Our target is bacterial thioredoxin, a small protein that reduces disulfide bonds using a pair of cysteines. The site surrounds that pair and consists mostly of loops, offering an exposed tryptophan, several other nonpolar side chains, and stretches of open backbone.

Here is the target: MALEFDDSNFEEEVVNSETPVVVDFSATWCGPCQQLAPIIDELAGEYEGRVKIGKVDIDKAQATAASYGIMSVPCVLYFKGGEKVDQDIGLNPKSVYKEKIDGLL

And here is our starting design, a helical minibinder of 73 residues: SEEDRAFLRSLGESYIKGRAEGVPFERIINNLKQQILAFFRDDPEAYEYYKELIEKLDDEEFGEYLEEQADAQ

Computed backbone of the complex, before any changes:
């Protein structure tokens, strides 16, 4: 299952991570975000130990969302070495996320 | 297509739920506009159709259009 990130743990879990990190920015009212959630959970299991995968609720983690310029949800950000290296805007098939995650390894 | 209809329904549901939860109208609408264009980015005809729809309709009309999609099967 995907981890949960917020303003209190984002630096430790994402910025200071020794592994690549994938972050799913979402909101509870966002229908396409709910469609993406199970895909993100599957990927979290498949990459356990190799890539850290978690979720951010933009309504709760407002400082984090603002600092990365999150304009709409769902939005998936890819981190390597604590820095954002890629993103996907909108709902995509699982294969799109998997290809980009593989590129982090 | 069925995937397109499901996606549009989910946008309509976002509108309904966001309004019910008190999310600012402008925030909901701006999210939905960006998401519909992102979904159809690789379909030039659909992308242009929705781009023109967004330009033609005011925000209230666009929300109503999406709300109708939530009721459609």
């Amino acid at each position: 299952m995907a981890l949960e990130f917020d303003d209190s743990n984002f630096e430790e879990e994402v910025v200071n991570s020794e592994t690549p990190v994938v972050v799913d920015f979402s909101a509870t009212w966002c229908g396409p975000c709910q469609q993406l959630a199970p895909i993100i959970d599957e990927l979290a299991g498949e990459y356990e130990g190799r890539v850290k995968i978690g979720k951010v609720d933009i309504d709760k983690a407002q400082a984090t969302a603002a600092s990365y310029g999150i304009m709409s949800v769902p939005c998936v950000l890819y981190f390597k070495g604590g820095e954002k290296v890629d993103q996907d805007i909108g709902l995509n098939p699982k294969s799109v996320y998997k290809e980009k995650i593989d590129g982090l390894l | 297509s069925e995937e397109d209809r499901a996606f549009l329904r989910s946008l309509g549901e976002s509108y309904i739920k966001g309004r019910a939860e008190g999310v600012p109208f402008e925030r909901i609408i701006n999210n939905l506009k960006q998401q519909i264009l992102a979904f159809f980015r690789d379909d030039p005809e659909a992308y242009e159709y929705y781009k023109e729809l967004i330009e033609k309709l005011d925000d209230e009309e666009f929300g109503e259009y999406l709300e109708e999609q939530a009721d459609a099967q």

Every structure, and every verdict on whether an edit helps binding, is computed rather than measured.

At the start, the binder's first helix lies across target W29, G31 and P32. Its second helix runs along target M71 through P74, and the loop that follows reaches target I89 and N92. Each candidate is made from the best design so far and compared with it.

We begin with N30→R, which is predicted to leave the binder about as sticky as before. Binder N30, in the second helix, has no steady partner, and the longer arginine only grazes target M71. So light a touch probably adds little, and we keep the starting design.

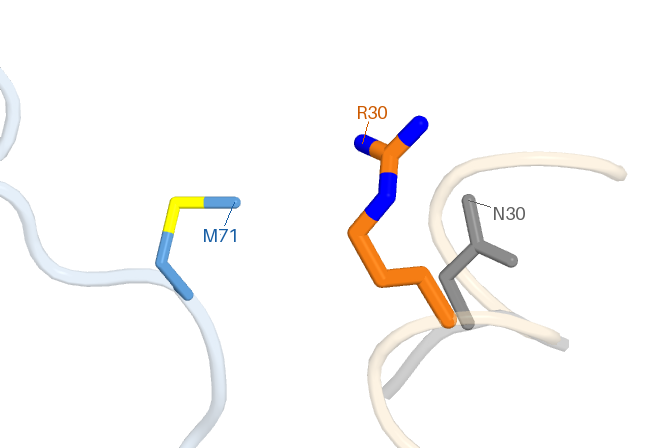
N30→R beside target M71, with the old side chain in gray, the new one in orange and the target in blue. Only one of the repeated predictions is pictured each time, with dashes for its possible hydrogen bonds; a bond that most other predictions lack is treated as absent in the text.

The sequence containing S14→E + R41→P is predicted to bind far more loosely. Binder S14, in the first helix, rests against target W29 and hydrogen-bonds to the backbone of G31. Binder R41, in the loop, bonds to target N92 and the backbone of I89. With both replaced, the binder has no reliable placement. Glutamate may be too large for the serine's niche, and proline cannot donate arginine's hydrogen bonds, so either could be responsible.

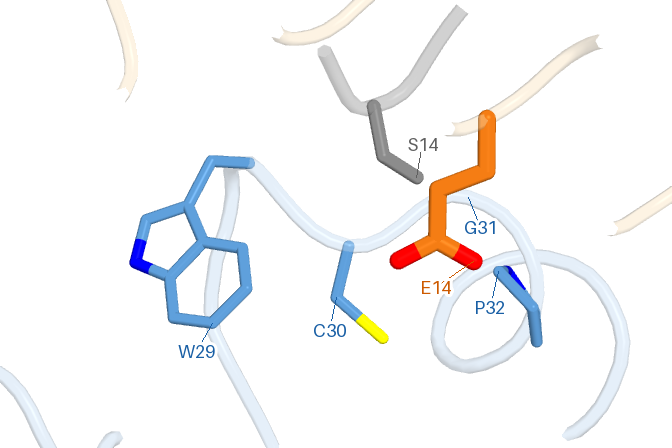
S14→E with target W29, C30, G31 and P32.

Once A38→L + R41→T is introduced, we have a weaker predicted binder. Binder A38, late in the second helix, sits against target I89, whose backbone binder R41 holds. The new arrangement is uncertain. Leucine may crowd that corner, or threonine may be too short to reach the backbone.

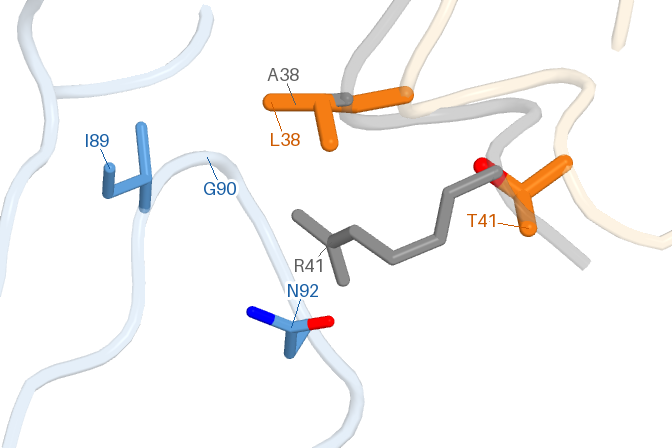
A38→L + R41→T with target I89, G90 and N92.

For S14→M + N31→V, computed affinity falls far below the best design so far. Binder N31, in the second helix, touches target W29 and S72 and hydrogen-bonds to the backbone of V73. Valine's side chain cannot make that bond, and methionine replaces the small hydroxyl at binder position 14 with bulk. Losing these backbone bonds is a plausible cause, though no dependable pose emerges to confirm it.

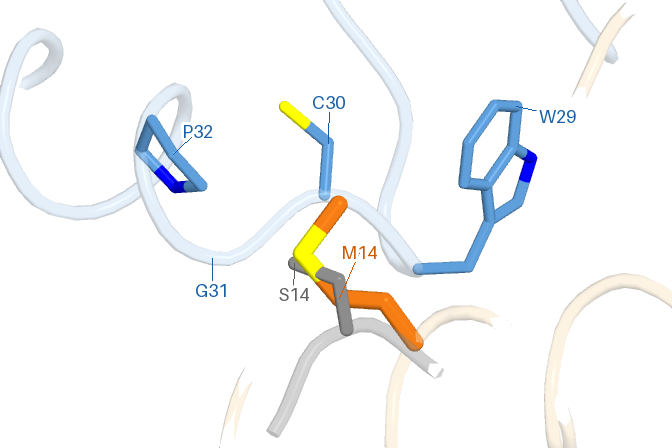
S14→M with target W29, C30, G31 and P32.

Next, L11→M + N31→R renders the binder much less sticky in the prediction. Binder L11, in the first helix, lies against target P32. Methionine keeps that position nonpolar, while arginine brings length and charge where a compact asparagine met the target's backbone. We might suspect the arginine, but the edits come together and the new contacts are unresolved.

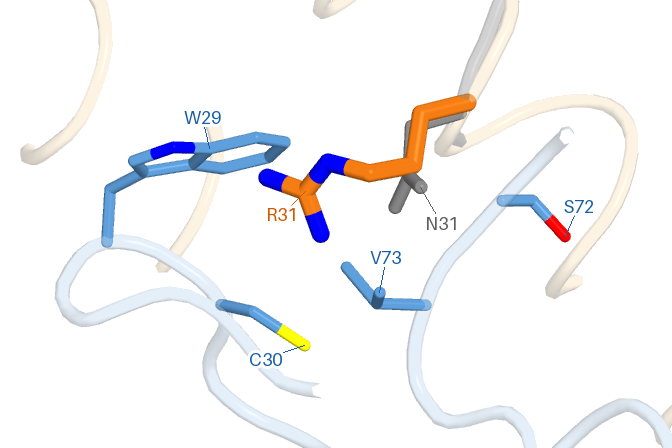
N31→R, laid onto the earlier design's pose, with target W29, C30, S72 and V73.

The candidate containing S14→L + K17→Y is expected to bind far more loosely. Binder K17, a turn along from S14, leans on target W29 and bonds to the backbone of T28. Again we get no trustworthy placement. Glutamate, methionine and leucine at position 14 have all accompanied large losses, which suggests limited room, although each came with another edit. The starting design still stands.

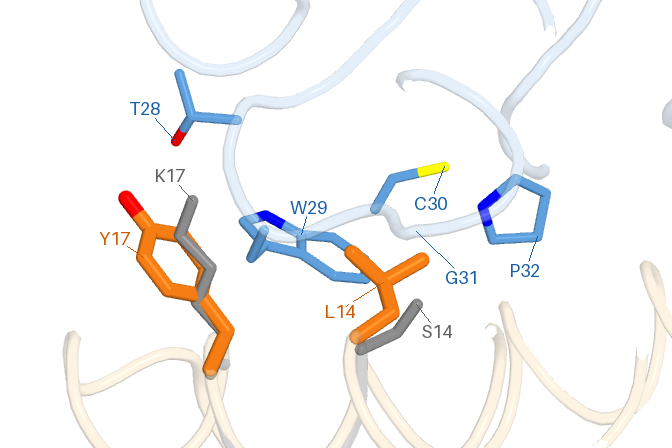
S14→L + K17→Y, laid onto the earlier design's pose, with target T28, W29, C30, G31 and P32.

With K17→N introduced, the design becomes a tighter predicted binder. Asparagine gives up the bond to target T28 but stays against W29. Further back along the helix, the backbone of binder A6 gains a hydrogen bond to target Q35, and binder F7 gains contact with target L91. Perhaps the shorter side chain lets the whole helix settle more favorably. We carry this edit forward.

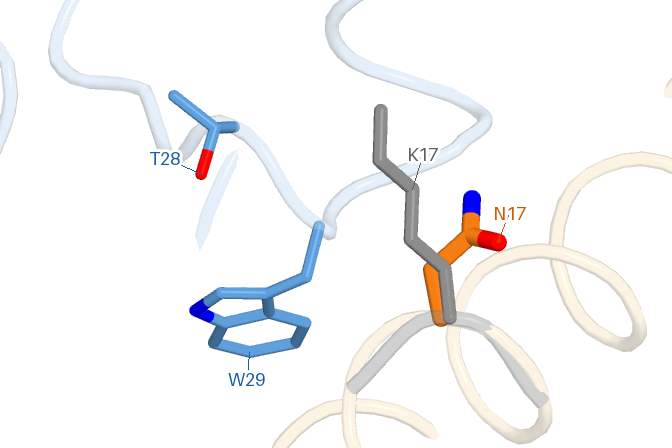
K17→N with target T28 and W29.

The A6→E variant's computed affinity is on par with the best design so far. The alanine bonded to target Q35 through its backbone, whereas the glutamate just brushes that residue. This contact at the rim seems to matter little, and we keep alanine.

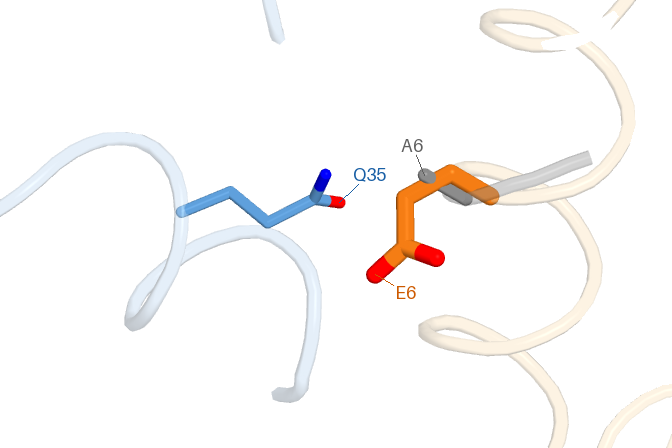
A6→E with target Q35.

N30→R + D42→Y makes the modelled binder neither noticeably more nor less sticky. Neither original residue has a steady partner. The arginine now lies against target M71, while the tyrosine, in the loop, finds no lasting contact. Binder E21 gains contact with target W29, but the recently acquired contacts of binder A6 and F7 disappear. The gains and losses may cancel, and neither edit is kept.

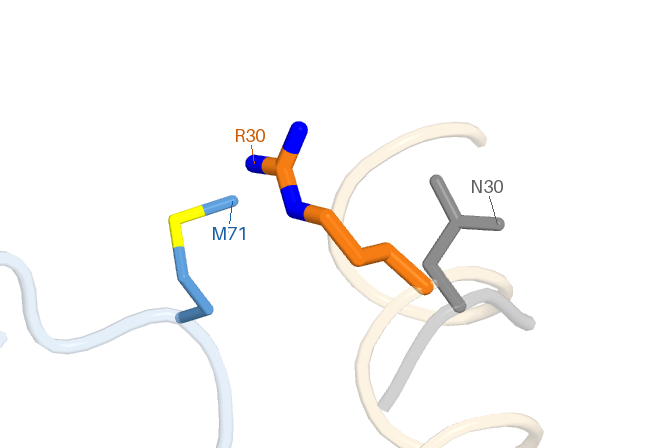
N30→R with target M71.

The sequence containing F25→L is predicted to bind with much the same tightness. Neither side chain at this second-helix position engages the target. Binder Q34 loses its hydrogen bond to target S72 at no evident cost, hinting that the bond is dispensable. Phenylalanine stays.

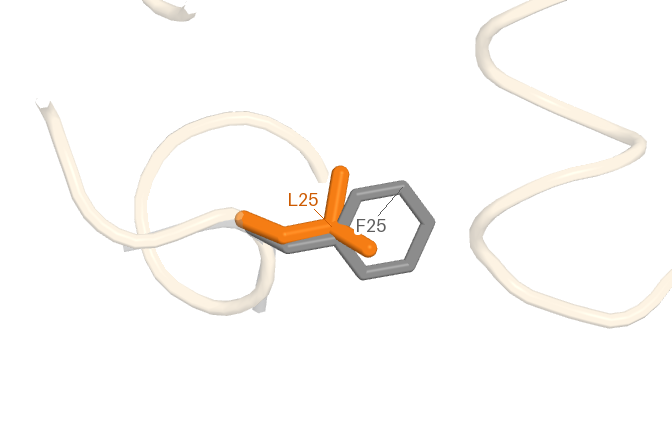
F25→L, with no target residue close enough to draw.

Once L11→F + F39→L goes in, the design becomes a far weaker binder by prediction. Binder L11 was seated on target P32, while F39, at the end of the second helix, only skimmed target L91. The variant cannot be placed with confidence. A rigid ring may fit poorly against the proline, or shrinking position 39 may disturb the binder's own packing. We drop both.

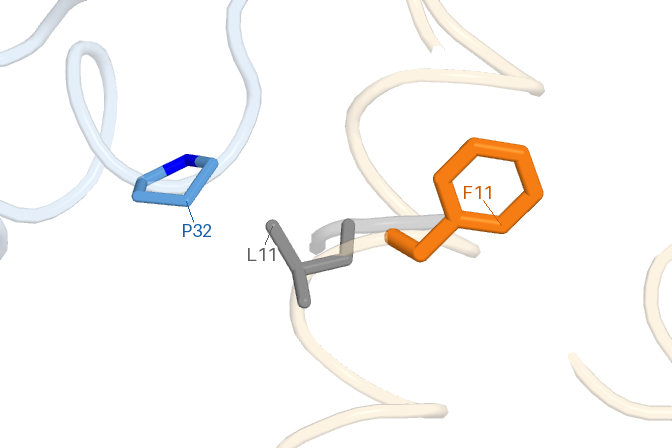
L11→F with target P32.

For Q34→I, computed affinity improves over the best design so far. The glutamine, in the second helix, touched target S72 and hydrogen-bonded to it. Isoleucine gives up the bond and nestles against both target M71 and S72. A branched hydrocarbon suits methionine's greasy side chain, and covering it probably pays more than a polar bond that competes with water. We keep this alongside K17→N.

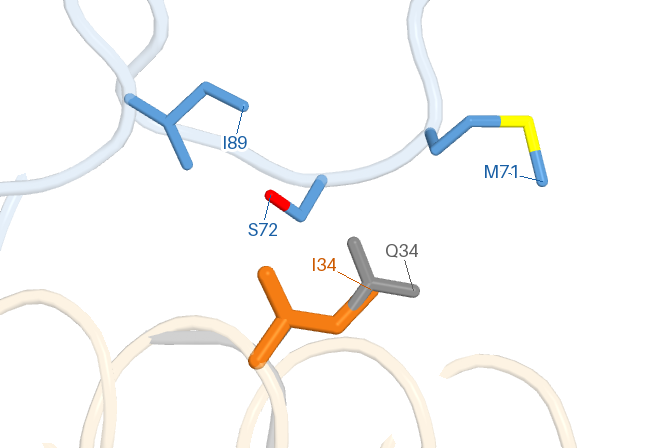
Q34→I with target M71, S72 and I89.

E55→D leaves predicted stickiness essentially unchanged. This position is in the binder's third helix, and neither acid makes steady contact with the target. The edit shortens the side chain while preserving its charge, and it is not retained.

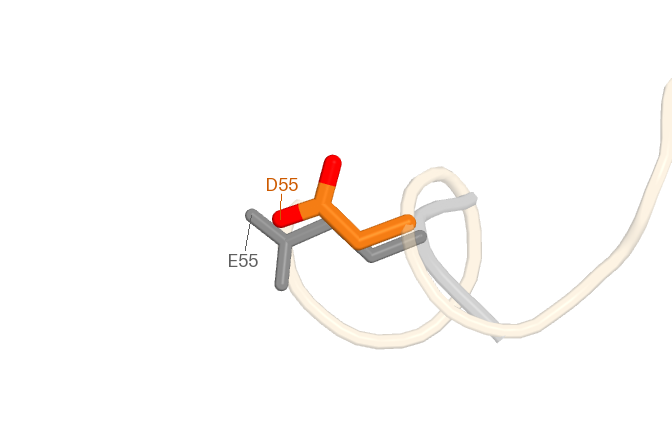
E55→D, with no target residue near enough to show.

The candidate containing A6→W + V23→M is predicted to bind much more loosely. Tryptophan lies against target Q35, replacing the alanine's backbone bond. Binder V23, in the loop between the first two helices, touched target W29, and methionine there reaches both W29 and D59. These contacts do not explain so large a loss, and they remind us that touching more of the target need not help. Both edits are set aside.

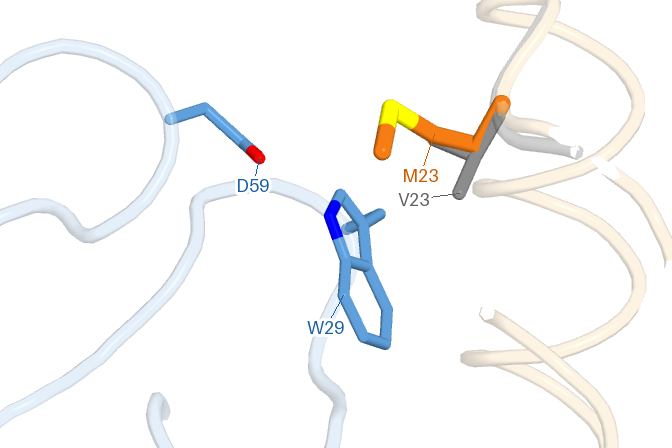
V23→M with target W29 and D59.

With N30→R + E52→R in place, we get a tighter predicted binder. Binder R30 rests on target M71, where asparagine had no steady contact, while position 52, in the third helix, has no partner before or after. Earlier candidates with N30→R were neutral, so the gain could come from the charge reversal at 52, or from arginine now sharing target M71 with binder I34. We cannot separate these possibilities, and both edits go forward.

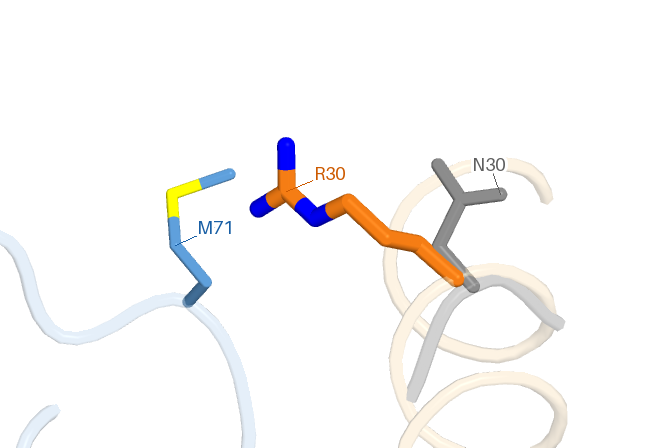
N30→R with target M71.

Tried on this new background, E55→D has a computed affinity level with the best design so far. Once more neither side chain engages the target, and glutamate stays.

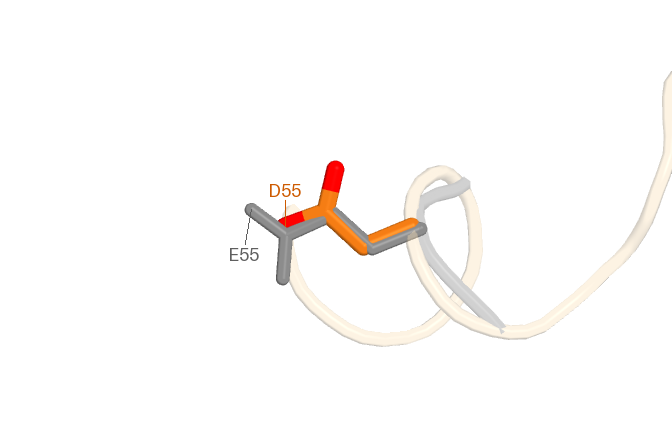
E55→D, with no target residue within drawing range.

E2→R + E13→Q renders the binder stickier in the prediction. Both positions are in the first helix. Position 2 has no steady target contact either way, and position 13 only grazes target W29 before and after, so contacts do not account for the gain. Both edits make an acidic binder less negative, which might ease repulsion from a target that is also acidic overall. We keep the pair.

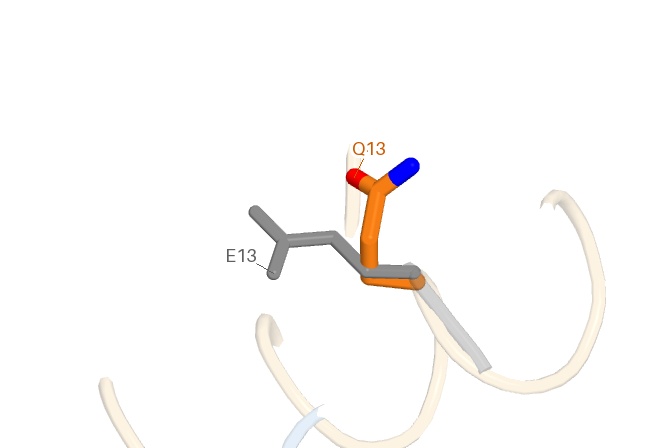
E13→Q, with no target residue close enough to draw.

The sequence containing F39→Y is expected to bind about as tightly as before. Tyrosine skims target L91 just as phenylalanine did, and its added hydroxyl finds no partner on the target. Phenylalanine remains.

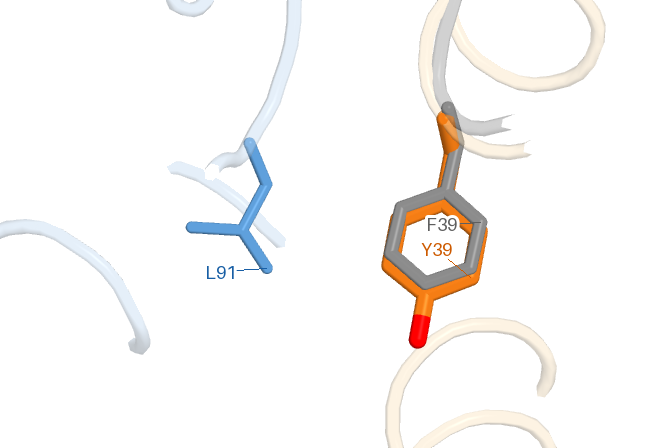
F39→Y with target L91.

That makes our best design the one carrying E2→R + E13→Q + K17→N + N30→R + Q34→I + E52→R. It is predicted to bind far better than the start, and its interface is modelled with confidence.

Here is its sequence: SREDRAFLRSLGQSYINGRAEGVPFERIIRNLKIQILAFFRDDPEAYEYYKRLIEKLDDEEFGEYLEEQADAQ

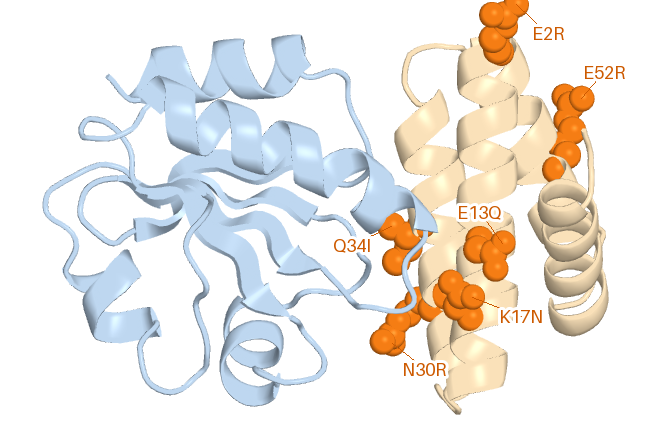
The whole final complex, with the target in pale blue, the binder in pale orange and the side chains that differ from the start as orange spheres.

So what does this target want? The predictions favor polar side chains that meet its exposed backbone: binder S14 at target G31, binder N31 and Q35 at target V73, that same glutamine at target P74, and binder R41 at target I89. Around these they favor close packing, with binder F7, S10 and L11 over target P32, binder N17 and V23 against target W29, and binder A38 against target I89. At the edge, binder E21 bonds to target T28 and binder R27 forms a salt bridge with target D59, though neither was varied.

The clearest individual preferences are a compact asparagine at binder position 17 and a nonpolar isoleucine at 34, beside target M71. Arginine at binder position 30 fits there too, and a less negative binder surface may help, but that evidence comes from paired edits. As for what to avoid, the predictions disfavor candidates that enlarge binder S14 or A38, replace L11, N31 or R41, or add bulk at positions 6 and 23 together. Those edits also came in pairs, so the blame cannot be pinned on any single one.